The target was the HTH HARE-type domain of the probable DNA-directed RNA polymerase subunit delta from Lactococcus lactis subsp. cremoris.

Target sequence: LSMIEVAHALLEQNGKEMQFSEIIRAIQDYLEKSDDEIKASISSFYTEINTDGSFIPLGNNVWALRSW

Starting antibody Fv, with heavy (HC) and light (LC) chains each numbered sequentially: VH: EVQLLESGGGLVQPGGSLRLSCAASGFTSTLDADSWVRQAPGKGLEWVSSILHLRGLIYYADSVKGRFTISRDNSKNTLYLQMNSLRAEDTAVYYCARQIFTVTSGRGGLSVWGQGTTVTVSS VL: QAVLTQPASLSASPGASASLTCTLRSGISVGSYYIYWYQQKPGSPPQYLLRYQSDSNKQQGSGVPSRFSGSKDASANAGILLISGLQSEDEADYYCMIKHNGAYVFGGGTKLTVL

Nothing here was measured; all structures and outcomes were predicted.

## Trial 1: HC 101 and LC 51

Together, F to R at HC position 101 and R to N at LC position 51 made predicted binding worse. In CDR-H3, HC F101 had rested against target L10, A26, D29 and Y30. Arginine kept only Y30 of these, though it added hydrogen bonds. The framework replacement removed a salt bridge to target D29. Either loss could have been responsible, and neither replacement was kept.

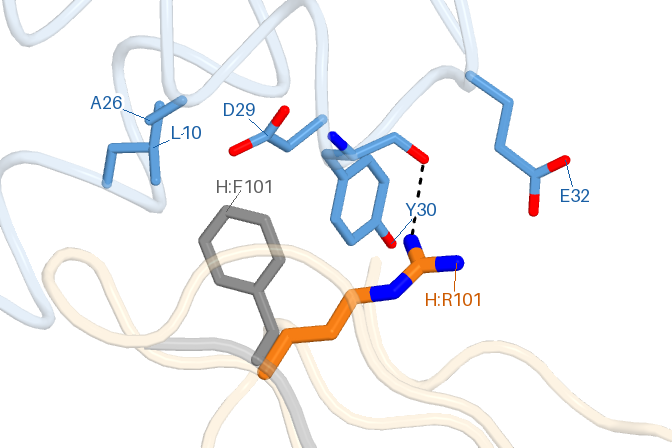
F to R at HC position 101, old side chain gray and new orange, with target L10, A26, D29 and Y30 in blue. The close-ups each come from a single predicted structure, whose polar contacts are dashed; the text follows the consensus of the predictions, so the two can differ.

## Trial 2: LC 53

Q to H at LC position 53 appeared slightly beneficial to predicted binding and joined the incumbent, the best design so far. Both side chains touched target S34 from CDR-L2. Elsewhere, the HC gained contacts with target V6, A9 and Q13, while LC S54 lost its hydrogen bond to target D35, so the benefit may have come from a small shift in overall fit.

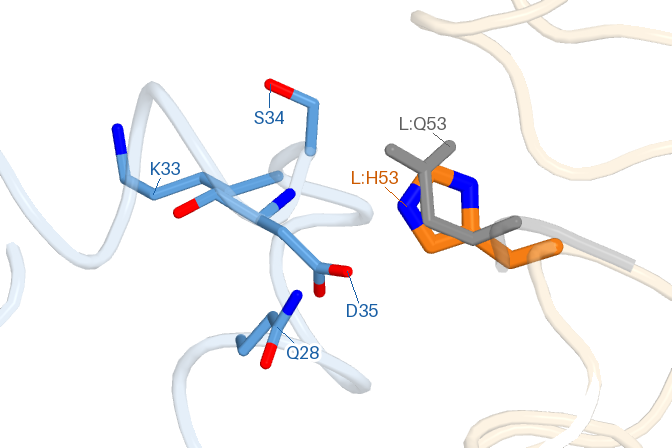
Q to H at LC position 53, with target Q28, K33, S34 and D35.

## Trial 3: HC 108

G to H at HC position 108 nudged computed binding upward and was carried forward. Neither residue at this CDR-H3 site made a lasting contact with the target, so the contacts did not explain the small gain.

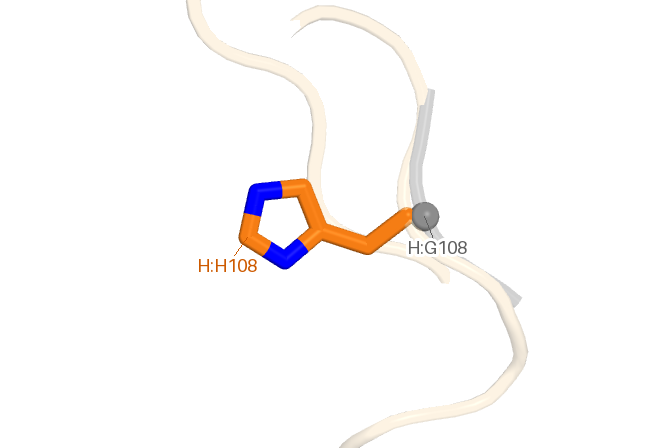
G to H at HC position 108, with no target residue near enough to show.

## Trial 4: HC 57

Grafting L to P at HC position 57 onto the incumbent left its modelled grip about unchanged. Proline lay against target L1 as leucine had, suggesting that either nonpolar residue could serve at this CDR-H2 site. The incumbent stood.

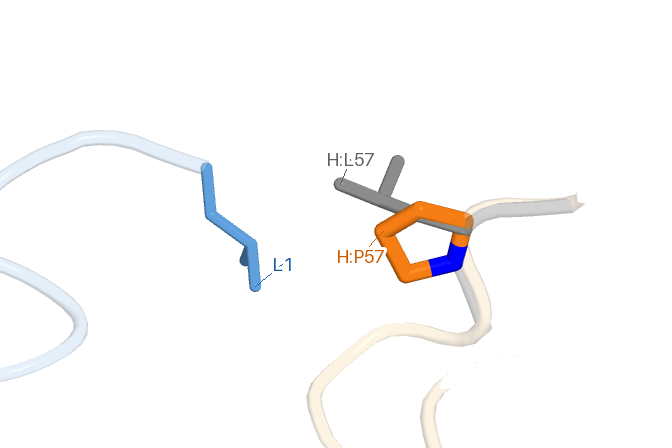
L to P at HC position 57, with target L1.

## Trial 5: HC 101 and HC 107

With F to M at HC position 101 and R to Y at HC position 107, the antibody was predicted to bind worse. Methionine still reached target A26 and Y30, but not L10 or D29. Tyrosine stayed against target Y30 but lacked arginine's hydrogen bond to that residue's backbone and its contact with target E32. Flexible methionine may have covered the nonpolar surface less well than a broad ring, but the two effects could not be separated. Both replacements were dropped.

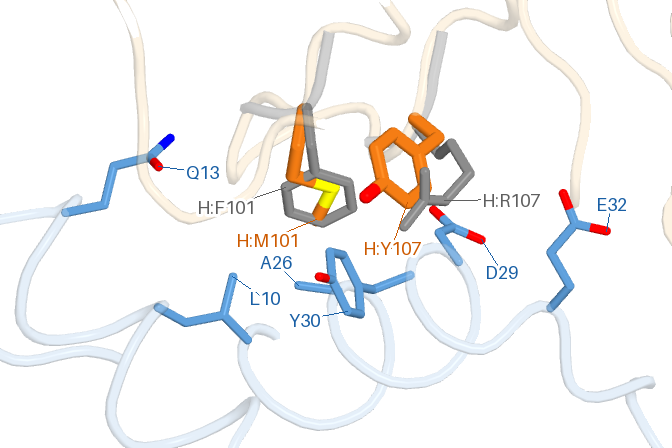
F to M at HC position 101 and R to Y at HC position 107, with target L10, A26, D29, Y30 and E32.

## Trial 6: HC 57 and HC 102

L to P at HC position 57 plus T to I at HC position 102 appeared beneficial to predicted binding, and both entered the incumbent. Proline again met target L1. Isoleucine, like threonine, only grazed target Q13, but neighboring HC V103 now settled against that residue. Since proline alone had been neutral, isoleucine probably supplied the gain, alone or in concert with it, perhaps by adjusting CDR-H3.

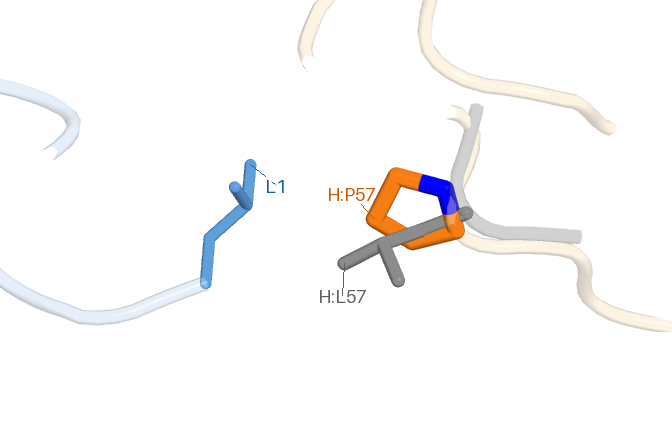
L to P at HC position 57, with target L1.

## Trial 7: LC 99

Basically, K to R at LC position 99 did not move predicted binding. Arginine in CDR-L3 still touched target E32 but formed no salt bridge, and LC Y104 also let go of E32. The contacts left it unclear why this cost so little. Lysine stayed.

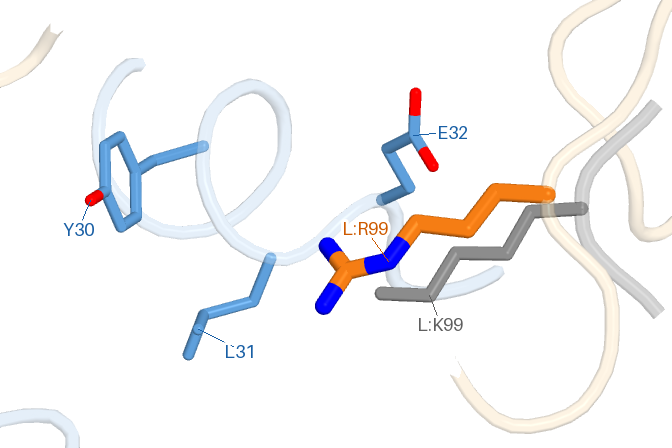
K to R at LC position 99, with target Y30, L31 and E32.

## Trial 8: HC 54

Grafting L to Y at HC position 54 onto the incumbent loosened its modelled grip. Tyrosine preserved the contacts with target L1 and A9, but HC L52 parted from target Y30, and HC R55 and HC P57 from target L1. The larger ring may have displaced its CDR-H2 neighbors, outweighing new LC contacts with target K33 and S34. Leucine was retained.

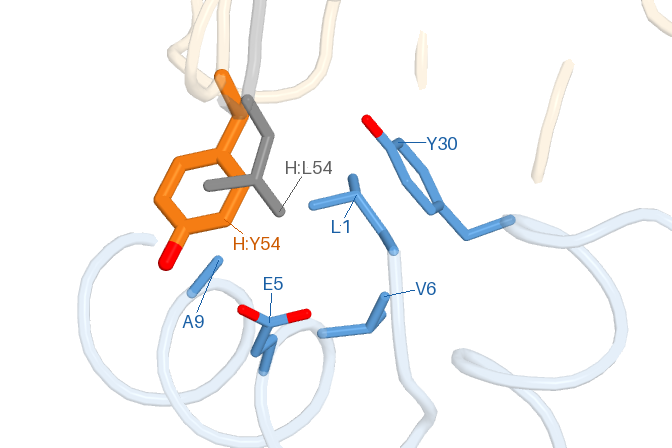
L to Y at HC position 54, with target L1, V6, A9 and Y30.

## Trial 9: HC 55

R to K at HC position 55 probably made predicted binding worse. Lysine maintained the salt bridge to target E5 but lacked arginine's close fit against target L1 and E5. This hinted that arginine's broad, flat tip offered something beyond charge, and the incumbent kept it.

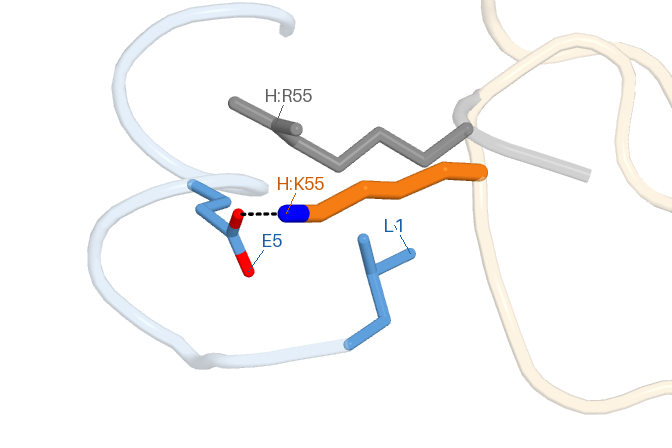
R to K at HC position 55, with target L1 and E5.

## Trial 10: HC 106

G to R at HC position 106 appeared detrimental to computed binding and was discarded. Glycine had only brushed target D29. Arginine formed a salt bridge there but also approached the positively charged target R25, while HC R107 lost its hydrogen bond to the target Y30 backbone. Repulsion, or the loss of glycine's backbone freedom, may have outweighed the new bridge.

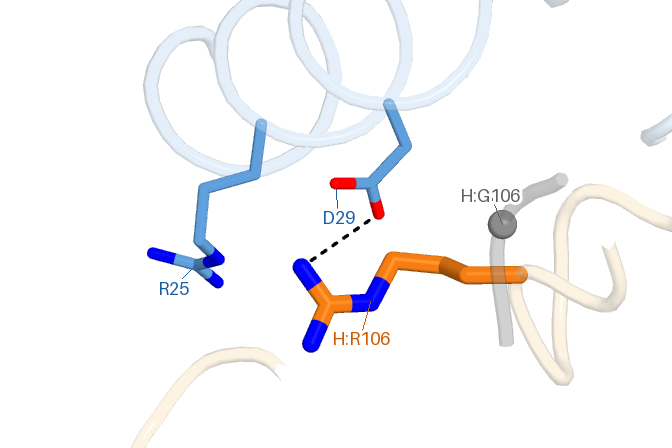
G to R at HC position 106, with target R25 and D29.

## Trial 11: HC 107

R to G at HC position 107 pushed predicted binding slightly upward, giving a new incumbent. Arginine had made a hydrogen bond to the target Y30 backbone and a salt bridge to target E32, whereas glycine held no stable contact. HC F101 also lost target A26, and LC Y104 lost target E32. These losses did not explain the gain, though glycine may have eased strain in CDR-H3.

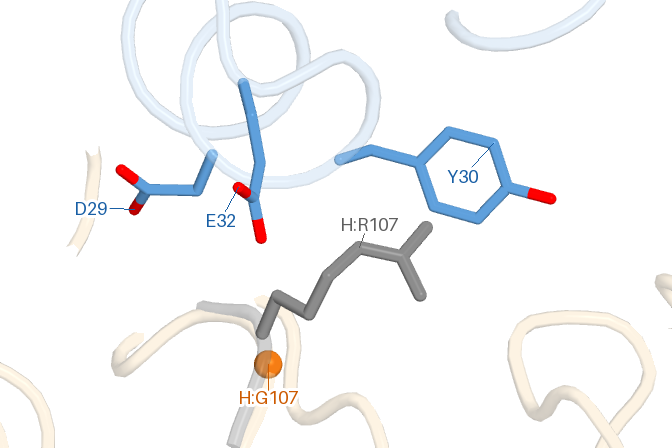
R to G at HC position 107, with target D29, Y30 and E32.

## Trial 12: HC 105

Adding S to H at HC position 105 to the incumbent slightly loosened its predicted grip. Serine's marginal contact with target D29 disappeared, while HC F101 regained target A26. The contacts offered no clear cause, and serine remained in CDR-H3.

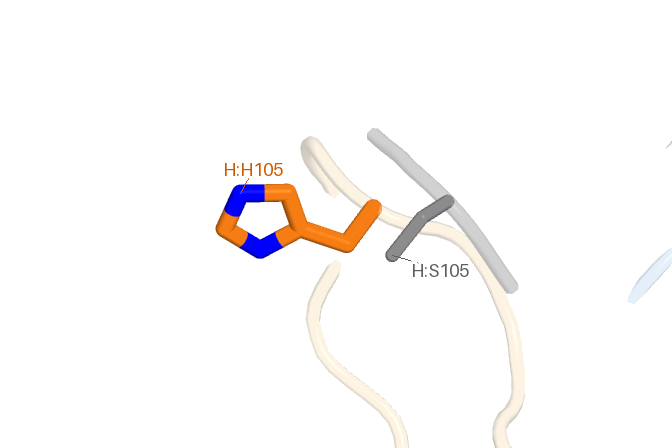
S to H at HC position 105, with no target residue near enough to show.

## Trial 13: HC 54

With L to I at HC position 54, the antibody was expected to bind much as before. Isoleucine held target L1 and A9 but missed V6, and HC P57 slipped off target L1. Compared with tyrosine, an aliphatic side chain of leucine's size seemed easier to accommodate. The incumbent was unchanged.

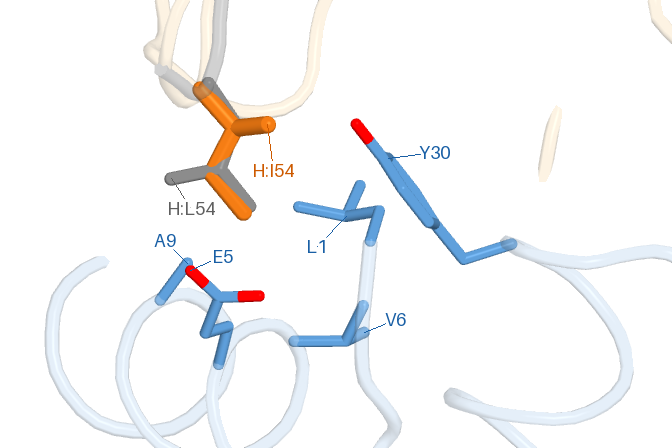
L to I at HC position 54, with target L1, V6, A9 and Y30.

## Trial 14: LC 34

Y to F at LC position 34 pushed predicted binding downward and was not kept. The CDR-L1 ring still lay against target D29 and E32 and also reached Q28, but without the hydroxyl it lost its hydrogen bond to D29. The salt bridge from LC K99 to target E32 went too, suggesting that the hydroxyl helped organize contacts with this acidic patch.

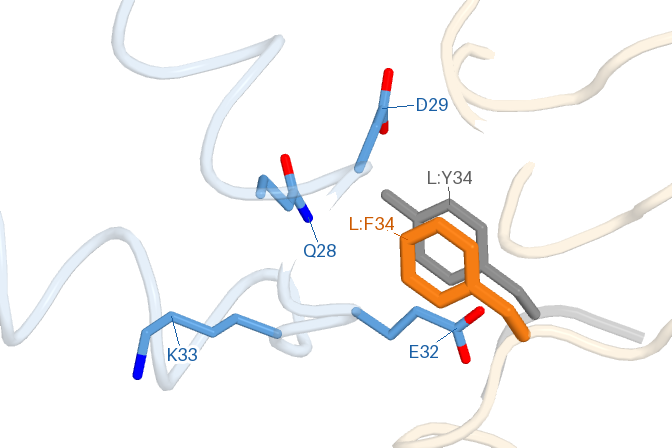
Y to F at LC position 34, with target Q28, D29, E32 and K33.

## Final design

The best design emerged from trial 11 and was predicted to bind far better than the start. Its HC carried L to P at position 57, T to I at position 102, R to G at position 107 and G to H at position 108. Its LC carried Q to H at position 53.

Final sequence: VH: EVQLLESGGGLVQPGGSLRLSCAASGFTSTLDADSWVRQAPGKGLEWVSSILHLRGPIYYADSVKGRFTISRDNSKNTLYLQMNSLRAEDTAVYYCARQIFIVTSGGHGLSVWGQGTTVTVSS VL: QAVLTQPASLSASPGASASLTCTLRSGISVGSYYIYWYQQKPGSPPQYLLRYHSDSNKQQGSGVPSRFSGSKDASANAGILLISGLQSEDEADYYCMIKHNGAYVFGGGTKLTVL

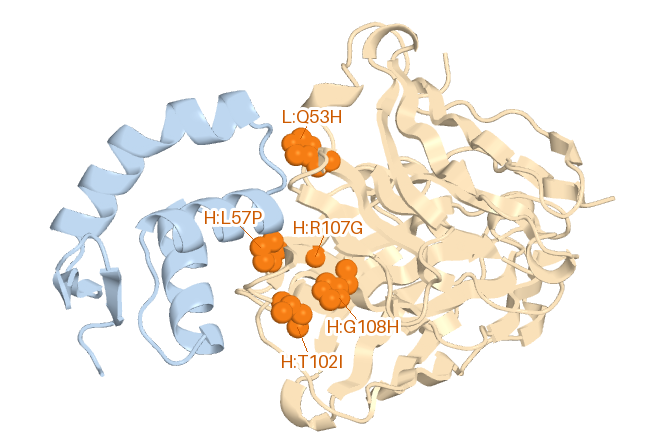
The final complex, target pale blue and binder pale orange, with side chains that differ from the start as orange spheres.

## What the predictions favored

The favored HC surface was largely nonpolar. HC L31, F101 and V103 together covered target L10, Q13, M18 and Y30, although the first and last were never varied and HC F101 was replaced only in paired trials. Near target L1 and E5, the predictions preferred leucine or isoleucine at HC 54 and probably arginine at HC 55. The LC met the target's acidic residues with polar groups: the LC Y34 hydroxyl at D29, LC Y36 and a lysine or arginine at LC 99 beside E32, and LC H53 at D35.

CDR-H3 residues with little or no target contact also mattered, with HC I102 (alongside HC P57), HC G107 and HC H108 preferred. The predictions argued against a bulky ring at HC 54, arginine at HC 106 near target R25, removal of the LC Y34 hydroxyl and, more mildly, histidine at HC 105.